Scientist: The target is a LysR family transcriptional regulator from *Limosilactobacillus reuteri*, possibly one domain of it.

Target sequence: MIDNYLLEELVTFANEKTLAKTAEKLNVTQPTVTRGMQKLEDDLGIQLFNRQPNRIVLTDTGKLAAEKATEVLAVNRNFVQQLQNYAARQSVIKIGYNAL

Starting nanobody, numbered sequentially from its first residue: QVQLVESGGSLVQPGGSLRLSCAASGRTSDLYLMGWFRQAPGKEREFVAAIDSDGSDINYADSAKGRFTLSRDNTKNTVYLQMNSLKPDDTAVYYCAAATPYGYPNRAELYEYWGQGTQVTVSS

Predicted complex (target, then binder):
Amino acid sequence: MIDNYLLEELVTFANEKTLAKTAEKLNVTQPTVTRGMQKLEDDLGIQLFNRQPNRIVLTDTGKLAAEKATEVLAVNRNFVQQLQNYAARQSVIKIGYNAL
Amino acid sequence: QVQLVESGGSLVQPGGSLRLSCAASGRTSDLYLMGWFRQAPGKEREFVAAIDSDGSDINYADSAKGRFTLSRDNTKNTVYLQMNSLKPDDTAVYYCAAATPYGYPNRAELYEYWGQGTQVTVSS
Repeated sequence: MIDNYLLEELVTFANEKTLAKTAEKLNVTQPTVTRGMQKLEDDLGIQLFNRQPNRIVLTDTGKLAAEKATEVLAVNRNFVQQLQNYAARQSVIKIGYNAL
Repeated sequence: QVQLVESGGSLVQPGGSLRLSCAASGRTSDLYLMGWFRQAPGKEREFVAAIDSDGSDINYADSAKGRFTLSRDNTKNTVYLQMNSLKPDDTAVYYCAAATPYGYPNRAELYEYWGQGTQVTVSS
């Protein structure tokens, strides 16, 4: 079970490229982002980040994980949107029947 | 089971100060995050500040930075929100919240335990 906020962090880091910009975008501290990076690696049991003296970069596995995380997040958004659209259609149909 | 009890909400004048307290009781040994959210009438609940279990990482919302200070008493499972330079926009019900799992401090849906709220009103 991978929490969605960890997938969001991974995708945000893939886009922003730096720890500092990732923390700013997510409105959290850099230590919060760093702990999230470690938790995601621990939950998956794999290395996603290469920690260098002055920067953090994605491993090849980390790049694939960011692509897959983008897909997972999109499916989540679509799930919400499809249900909201369906519920809105049911309300319109019910109102139409009552008006007839 | 964890219970959170807020105190210290009151009416204050603009520019004034107020200190909120939140005491945790029950099975508190696993709490990772404690923090504060607030909700003004007709608005969504918004993040104010949160502190981790050892007090080394404190997150503040932009609206709180520079004016509010969050601290934690490790021996009492109590957090304190010192609010200075209060503005009418700070008027809200302030809720204490706590979480056991590792999570993001500014995500209300990740908090398992909530207090009843304490009213802060900033008015002339």

The structures and binding effects discussed here are all computed; plausible as they may be, none has been measured.

Scientist: The first variant is p.Asn59Gln/p.Gly103Leu. What do the original residues do?

Colleague: Asn59, in the binder's second loop (CDR2), lies against the target's Val28 and Thr29. Its side chain hydrogen-bonds to the backbone of Thr29 and to Thr32. Gly103, in the third loop (CDR3), only grazes the target's Tyr5. The pair comes out far behind the starting design in the prediction, so the starting design remains the current lead. The model doesn't place the variant reliably, and its new contacts can't be read. Both replacements add length or bulk, which may disturb a close fit, but the pair can't show which one does the harm.

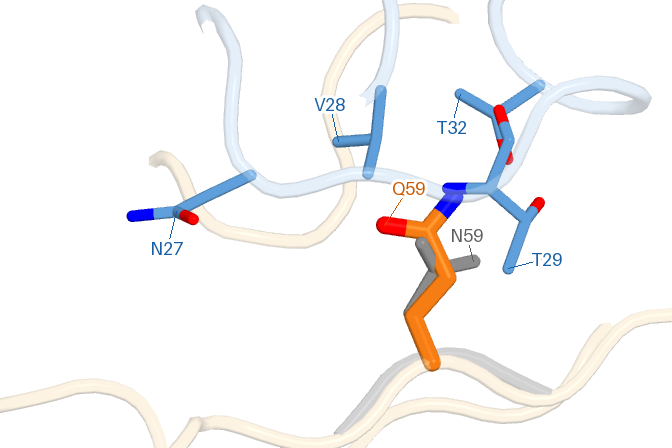
Close-up of p.Asn59Gln laid onto the earlier design's pose, with the old side chain in gray, the new one in orange and the target's Asn27, Val28, Thr29 and Thr32 in blue. Here and below, any dashes link polar atoms that lie close in one sampled model; some don't hold up in repeat predictions, and the text doesn't count them.

Scientist: Next is p.Arg107Asn, also in CDR3. What is at stake there?

Colleague: A salt bridge between the binder's Arg107 and the target's Glu8, on a helix. The predicted effect of the replacement is strongly negative, and the current lead is unchanged. No dependable position emerges for Asn107. The likely reason is charge: asparagine is neutral, so it can't form a salt bridge with Glu8.

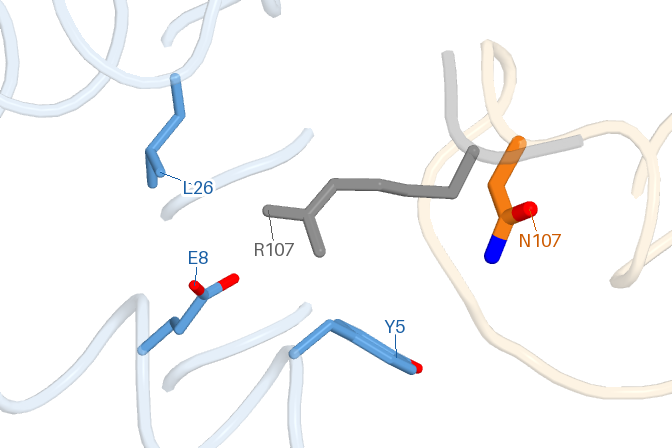
Close-up of p.Arg107Asn, with the target's Tyr5, Glu8 and Leu26 drawn.

Scientist: What about the neighbouring residue, in p.Asn106Phe?

Colleague: The side chain of Asn106 hydrogen-bonds to the target's backbone at Leu26 and Asn27, where a helix gives way to a loop. Phenylalanine there is expected to reduce affinity by a wide margin, so the replacement is dropped. The modelled position of the variant is too uncertain to describe. A plausible cause is polarity, since a phenylalanine side chain has nothing with which to replace those hydrogen bonds.

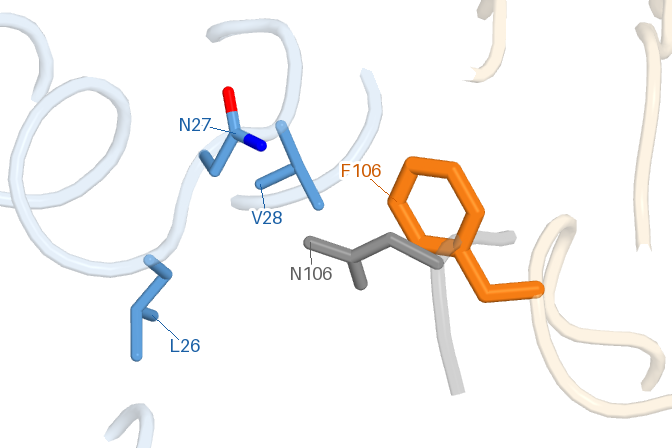
Close-up of p.Asn106Phe, with the target's Leu26, Asn27 and Val28 drawn.

Scientist: Now two replacements facing the target's Arg35: p.Tyr32Arg/p.Asp52Glu. Tyr32 is in the first loop (CDR1) and Asp52 in CDR2.

Colleague: In the current lead, Tyr32 hydrogen-bonds to Arg35 and Asp52 forms a salt bridge with it. The variant is predicted to bind about as well as the lead, which stays in place. Arg32 has no lasting contact with the target, while Glu52 keeps the salt bridge and also rests against Arg35. Elsewhere, the binder's Asp57 gains contact with the target's Thr29, but Tyr102 loses its backbone hydrogen bond to Tyr5 and its contact with Lys39. Glutamate's retained negative charge probably helps to preserve the link to Arg35. How the separate gains and losses balance is not clear.

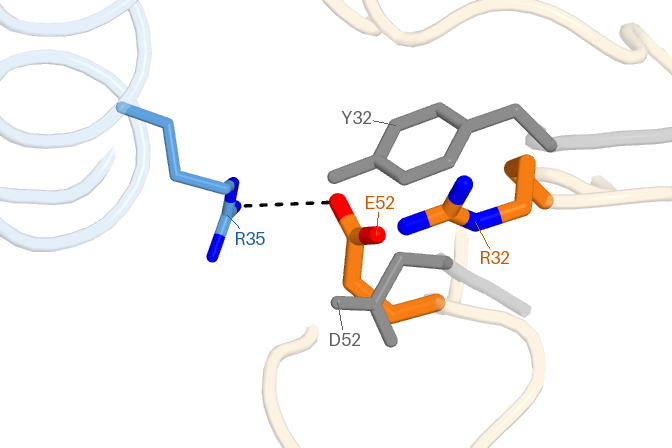
Close-up of p.Tyr32Arg/p.Asp52Glu, with the target's Arg35 drawn.

Scientist: Then p.Asp57Ser/p.Asn106Leu, one replacement in CDR2 and one in CDR3.

Colleague: Asp57 hydrogen-bonds to the target's Thr29 and Thr32 and forms a salt bridge with Arg35. Asn106 holds the backbone at Leu26 and Asn27, as before. Together, the replacements come out far behind in the prediction, and neither is kept. The variant has no pose solid enough to give new contacts. Both changes remove polar or charged groups that the lead uses, which may explain the drop, though their shares can't be separated.

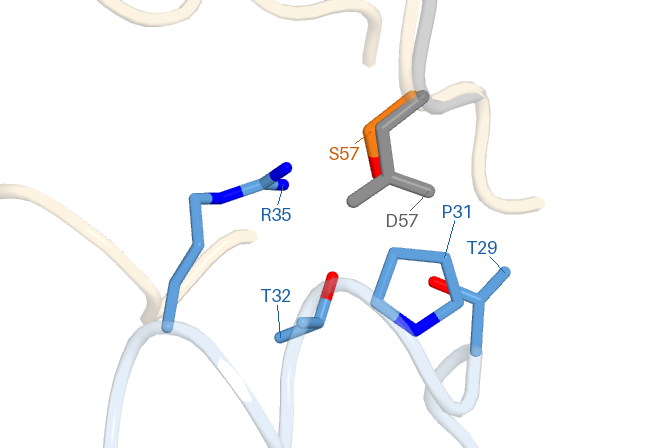
Close-up of p.Asp57Ser laid onto the earlier design's pose, with the target's Thr29, Pro31, Thr32 and Arg35 drawn.

Scientist: Does p.Asp57Tyr tell us more about that CDR2 position on its own?

Colleague: It does, because the same hydrogen bonds to Thr29 and Thr32 and the same salt bridge with Arg35 are at risk, with nothing else altered. The replacement is expected to reduce affinity sharply, so Asp57 stays. Where Tyr57 would sit is not resolved with any confidence. Tyrosine is larger than aspartate and lacks its negative charge, so losing the attraction to Arg35 is a reasonable explanation.

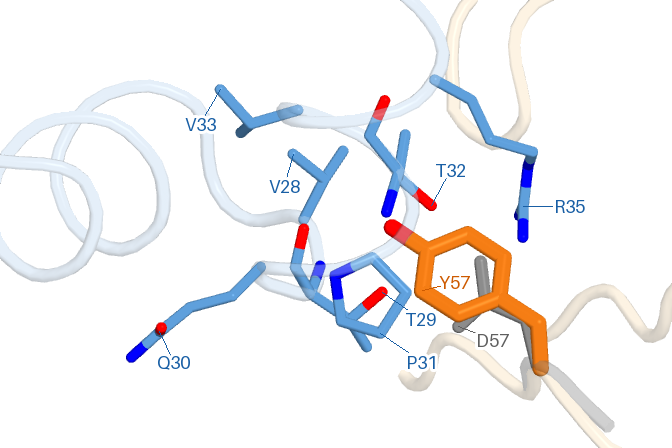
Close-up of p.Asp57Tyr laid onto the earlier design's pose, with the target's Val28, Thr29, Gln30, Pro31, Thr32, Val33 and Arg35 drawn.

Scientist: Let's turn to CDR3 and p.Tyr104Phe, which removes just a hydroxyl group.

Colleague: Tyr104 touches more of the target than any other binder residue: Tyr5, Glu9, Leu26, Val28 and Thr32, with a hydrogen bond to Glu9 as well. The predicted effect of the replacement is negative, though not among the most severe, and the lead keeps its tyrosine. Phe104 maintains contact with all five target residues but loses the hydrogen bond to Glu9. That lost bond is the likeliest reason for the decline.

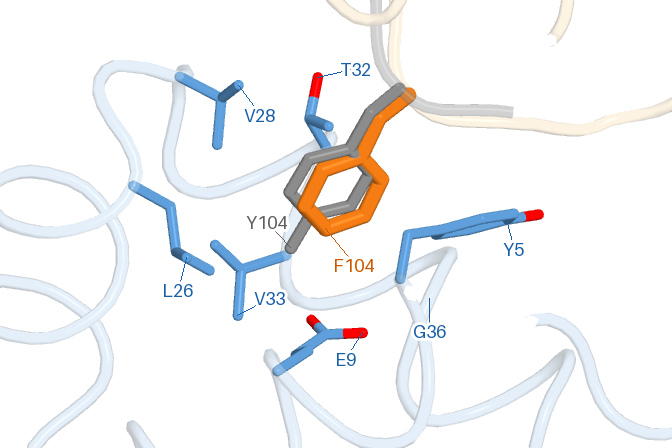
Close-up of p.Tyr104Phe, with the target's Tyr5, Glu9, Leu26, Val28, Thr32, Val33 and Gly36 drawn.

Scientist: The next variant is p.Tyr102Ser/p.Asn106Arg. What does Tyr102 contribute?

Colleague: Its backbone hydrogen-bonds to the target's Tyr5, and its side chain hydrogen-bonds to Arg35 while lying against Arg35 and Lys39. Asn106 makes its usual hydrogen bonds to the backbone of Leu26 and Asn27. This pair comes out well behind the current lead, which is retained. There is no credible placement for either new residue. Arginine is much larger than asparagine and may not fit where Asn106 sits, but the loss of the aromatic ring at 102 could matter too.

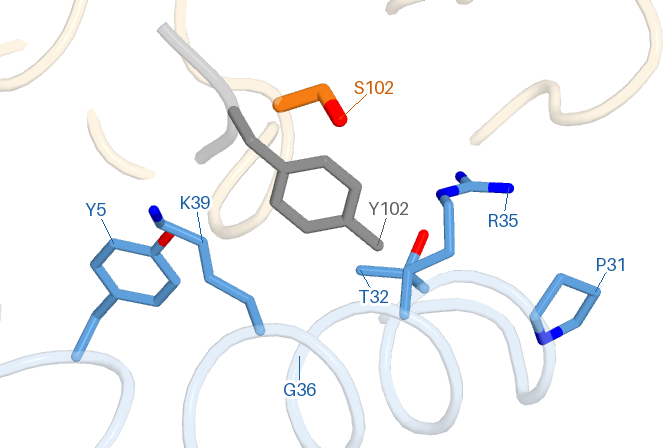
Close-up of p.Tyr102Ser laid onto the earlier design's pose, with the target's Tyr5, Pro31, Thr32, Arg35, Gly36 and Lys39 drawn.

Scientist: Farther along CDR3, how does p.Ala108Lys/p.Leu110Arg do?

Colleague: Ala108 has no lasting contact with the target, whereas Leu110 rests against Tyr5. With both replaced, affinity is expected to fall steeply, and the lead doesn't change. The prediction is too unsure of the variant's pose to say what Lys108 or Arg110 touches. One possibility is that a charged side chain is a poor substitute for nonpolar leucine beside Tyr5. The added charge at 108 could equally be involved.

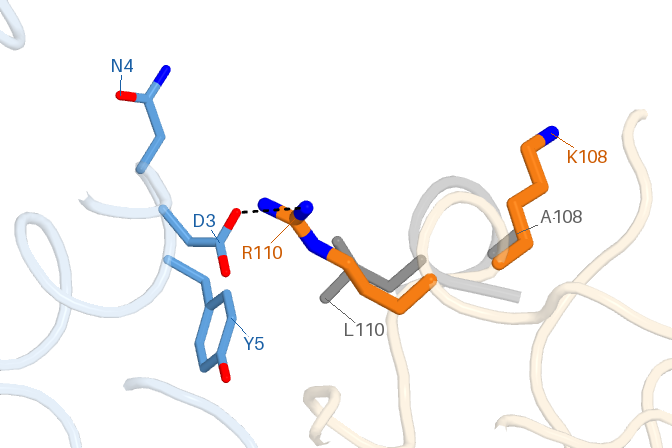
Close-up of p.Ala108Lys/p.Leu110Arg, with the target's Asp3, Asn4 and Tyr5 drawn.

Scientist: Back to position 104, with p.Tyr104His. Histidine is still aromatic and still polar.

Colleague: True, and it would have to replace both the broad contact with Tyr5, Glu9, Leu26, Val28 and Thr32 and the hydrogen bond to Glu9. In the prediction it falls far short, so Tyr104 is kept. His104 can't be located well enough to list its contacts. Histidine has a smaller ring than tyrosine, so it probably fills the site less well.

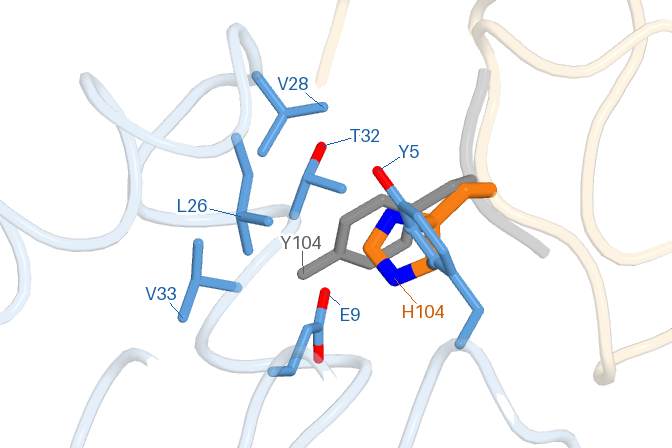
Close-up of p.Tyr104His, with the target's Tyr5, Glu9, Leu26, Val28, Thr32 and Val33 drawn.

Scientist: And p.Tyr104Leu, which is nonpolar but not aromatic?

Colleague: The same set of contacts is being tested, including the hydrogen bond to the target's Glu9. The predicted effect is strongly negative, and the replacement isn't carried forward. Leu104 has no well-defined modelled position. Leucine has neither an aromatic ring nor a hydrogen-bonding group, so it can imitate only part of what tyrosine offers.

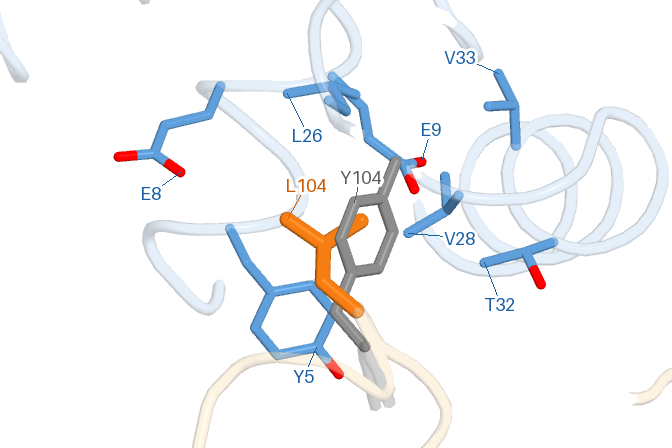
Close-up of p.Tyr104Leu, with the target's Tyr5, Glu8, Glu9, Leu26, Val28, Thr32 and Val33 drawn.

Scientist: What if the glycine beside it gains a large side chain, as in p.Gly103Phe?

Colleague: Gly103 has only a faint contact with the target's Tyr5, so little direct contact is at risk. Even so, the variant comes out far behind in the prediction, and glycine stays in the lead. The pose is too doubtful to show what Phe103 meets. The probable problem is size: phenylalanine puts a bulky ring where there was no side chain at all.

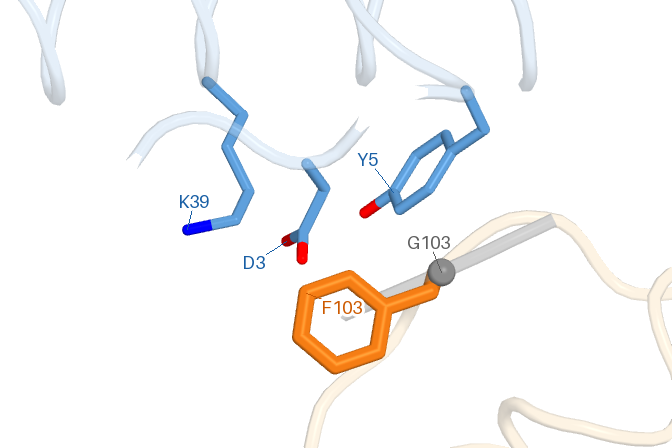
Close-up of p.Gly103Phe, with the target's Asp3, Tyr5 and Lys39 drawn.

Scientist: Position 59 in CDR2 returns with p.Asn59Pro. What would proline have to replace?

Colleague: Contact with the target's Val28 and Thr29, plus side-chain hydrogen bonds to the backbone of Thr29 and to Thr32. Proline is expected to reduce affinity by a large amount, which leaves the lead as it was. Its contacts remain unknown because the model doesn't settle on a pose. Proline's side chain can't form hydrogen bonds, a likely handicap here.

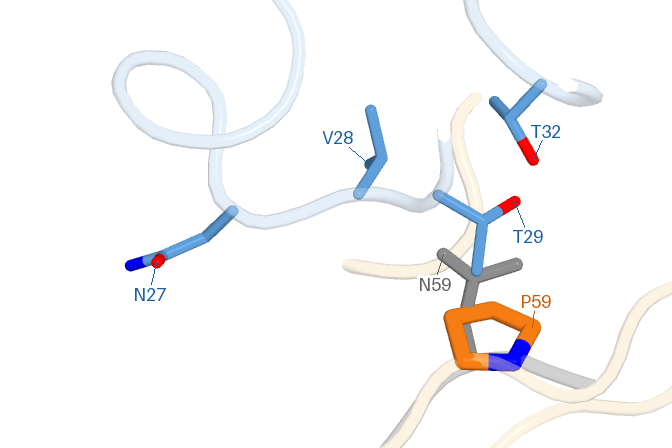
Close-up of p.Asn59Pro laid onto the earlier design's pose, with the target's Asn27, Val28, Thr29 and Thr32 drawn.

Scientist: The next variant is p.Tyr102Trp/p.Tyr104Gln, which alters two CDR3 tyrosines together.

Colleague: Tyr102 meets the target's Tyr5, Arg35 and Lys39, while Tyr104 has the wide contact surface and the hydrogen bond to Glu9. The predicted effect of changing both is heavily negative, and both tyrosines remain. Neither Trp102 nor Gln104 has a position worth interpreting. Glutamine is polar but lacks an aromatic ring, which may cost contact at 104. Tryptophan's extra bulk at 102 can't be excluded as a cause.

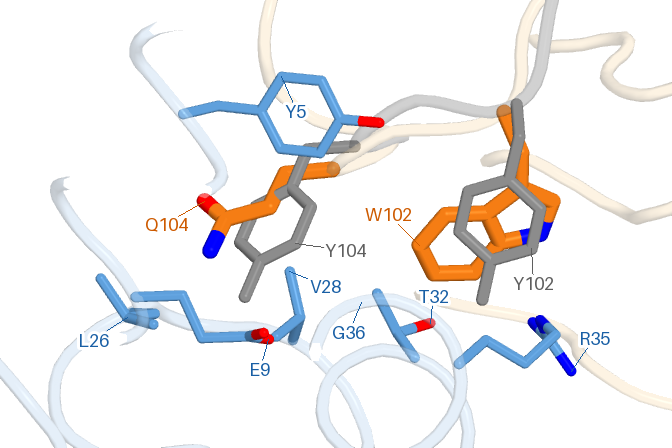
Close-up of p.Tyr102Trp/p.Tyr104Gln laid onto the earlier design's pose, with the target's Tyr5, Glu9, Leu26, Val28, Thr32, Arg35 and Gly36 drawn.

Scientist: How about p.Tyr104Pro by itself?

Colleague: The tyrosine's contacts with Tyr5, Glu9, Leu26, Val28 and Thr32 are all in question once more. Proline comes out far behind, so it is set aside. The modelling offers no firm view of the altered loop. Proline is small, with no aromatic ring or hydroxyl group, and so is unlikely to make up for what tyrosine provides.

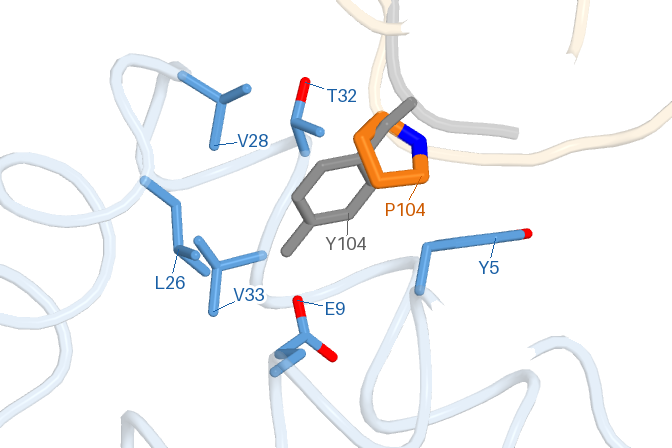
Close-up of p.Tyr104Pro laid onto the earlier design's pose, with the target's Tyr5, Glu9, Leu26, Val28, Thr32 and Val33 drawn.

Scientist: For p.Asn106Gly, the side chain is simply removed. What happens to the hold on Leu26 and Asn27?

Colleague: Asn106 makes that hold through its side chain, with hydrogen bonds to the target's backbone. The replacement is expected to reduce affinity, plainly but less drastically than phenylalanine does, and the lead keeps asparagine. Gly106 has no stable contact with the target. The binder's Asp62 and Lys65 gain hydrogen bonds to Asn27, and Arg107 now touches Tyr5. Against that, Tyr102 loses its backbone hydrogen bond to Tyr5, Tyr104 its contact with Leu26, and Pro105 its contact with Val28. The new contacts apparently don't make up for the missing side chain.

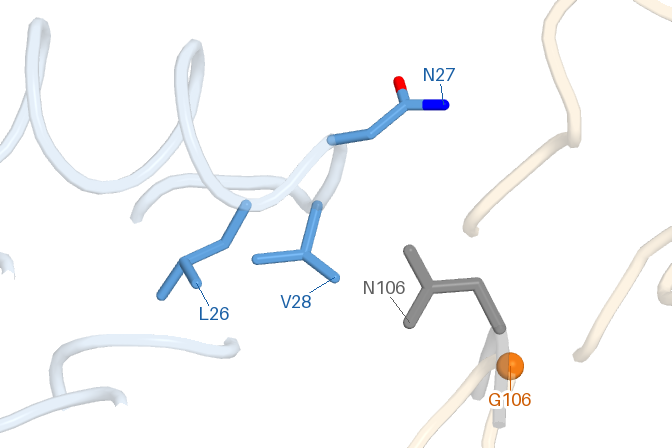
Close-up of p.Asn106Gly, with the target's Leu26, Asn27 and Val28 drawn.

Scientist: And p.Asn59Tyr, a much larger side chain that can still hydrogen-bond?

Colleague: It would need to preserve the contacts with Val28 and Thr29 and the hydrogen bonds to the Thr29 backbone and Thr32. The prediction puts it far behind the current lead, which therefore keeps Asn59. No trustworthy pose shows where the new ring goes. Since tyrosine isn't short of polar groups, its size is the more likely obstacle.

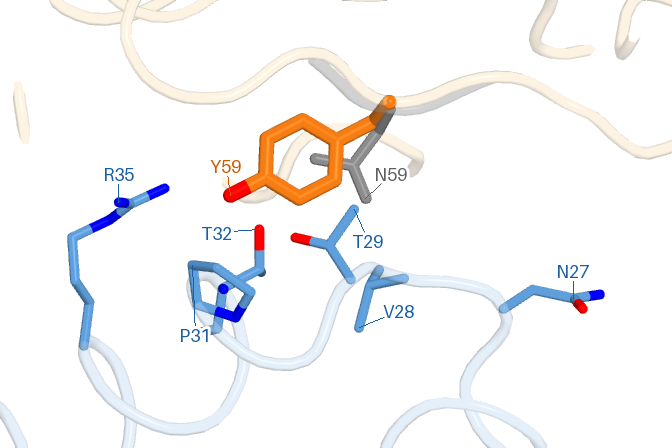
Close-up of p.Asn59Tyr laid onto the earlier design's pose, with the target's Asn27, Val28, Thr29, Pro31, Thr32 and Arg35 drawn.

Scientist: Now p.Tyr102Phe, which takes only the hydroxyl from Tyr102.

Colleague: That puts the side chain's hydrogen bond to the target's Arg35 at risk, while the ring could still lie against Arg35 and Lys39. The predicted effect is positive, and this variant becomes the current lead. Phe102 touches Arg35, Gly36 and Lys39, but the hydrogen bond to Arg35 and the backbone one to Tyr5 are both gone. The hydroxyl is evidently not needed in the model, although the contacts alone don't explain why losing it helps.

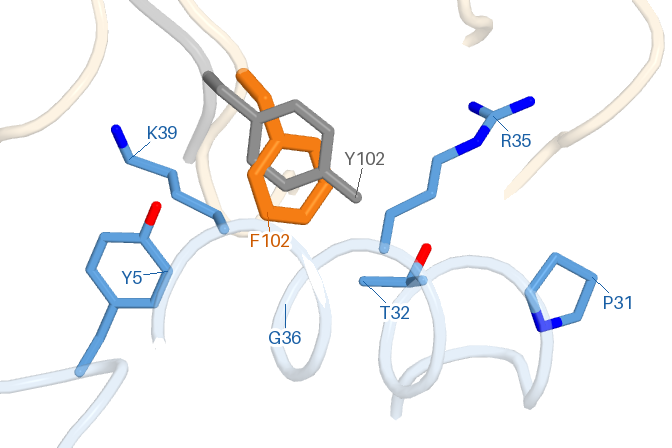
Close-up of p.Tyr102Phe, with the target's Tyr5, Pro31, Thr32, Arg35, Gly36 and Lys39 drawn.

Scientist: Starting from that lead, the next variant is p.Ile58Leu/p.Phe102Gly. What do those two residues do?

Colleague: Ile58, in CDR2, has a slight contact with the target's Thr29, and Phe102 lies against Arg35, Gly36 and Lys39. The pair comes out ahead in the prediction and becomes the current lead, with both replacements kept. Leu58 touches Thr29 as lightly as isoleucine did, and Gly102 has only marginal contact with Asp3, Tyr5 and Lys39. The backbone of Pro101 gains a hydrogen bond to Arg35. Meanwhile, Tyr104 loses contact with Glu9 and Leu26, and Pro105 with Val28. On balance, these contacts don't account for the gain, and the two replacements can't be credited separately.

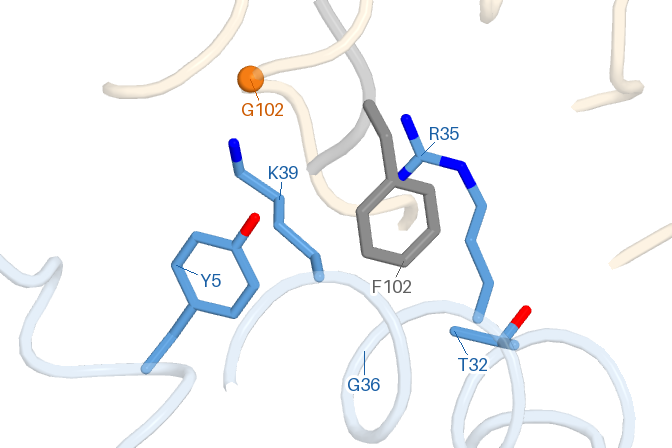
Close-up of p.Phe102Gly, with the target's Tyr5, Thr32, Arg35, Gly36 and Lys39 drawn.

Scientist: Which design is best overall, then?

Colleague: That same variant. It differs from the starting nanobody by p.Ile58Leu/p.Tyr102Gly and is predicted to bind far better, with moderate confidence in its modelled interface.

Best design: QVQLVESGGSLVQPGGSLRLSCAASGRTSDLYLMGWFRQAPGKEREFVAAIDSDGSDLNYADSAKGRFTLSRDNTKNTVYLQMNSLKPDDTAVYYCAAATPGGYPNRAELYEYWGQGTQVTVSS

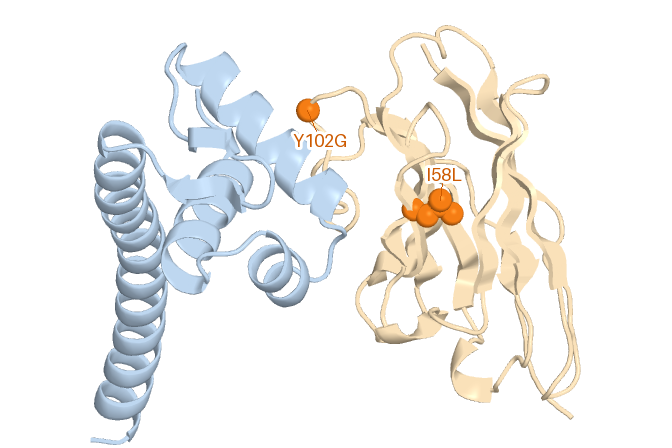
The whole final complex, with the target in pale blue, the binder in pale orange and the side chains that differ from the start as orange spheres.

Scientist: What does this target want from a binder?

Colleague: The predictions favor keeping Tyr104, which reaches Tyr5, Val28 and Thr32 and hydrogen-bonds to Glu9. Phenylalanine there is worse, and histidine, leucine and proline are much worse, so the site seems to need both an aromatic ring and a hydroxyl. Glutamine also fails, but only alongside a change at 102.

Near the target's Leu26 to Thr32, compact polar side chains do best. Asn106 holds the backbone of Leu26 and Asn27, and both glycine and phenylalanine are worse. Asn59 serves Thr29 and Thr32, where proline and tyrosine both fail. Asp57 hydrogen-bonds to the same two threonines, and tyrosine is a poor replacement.

For Glu8, a positive charge looks valuable: Arg107 forms a salt bridge, and neutral asparagine is much worse. Beside Tyr5, nonpolar Leu110 is the safer choice, though arginine was only tried together with a lysine at 108.

Scientist: And what should be avoided?

Colleague: Bulk at 103, where phenylalanine alone is predicted to be very costly. Position 102 is different, because a large polar side chain isn't required. Phenylalanine improves on tyrosine, and glycine comes out better still, though together with Leu58. Serine and tryptophan appear only in failed pairs, so they remain unjudged. Opposite Arg35, positions 32 and 52 tolerate a joint change to arginine and glutamate with little predicted effect, which makes them less pressing than 104, 106, 107, 57 and 59.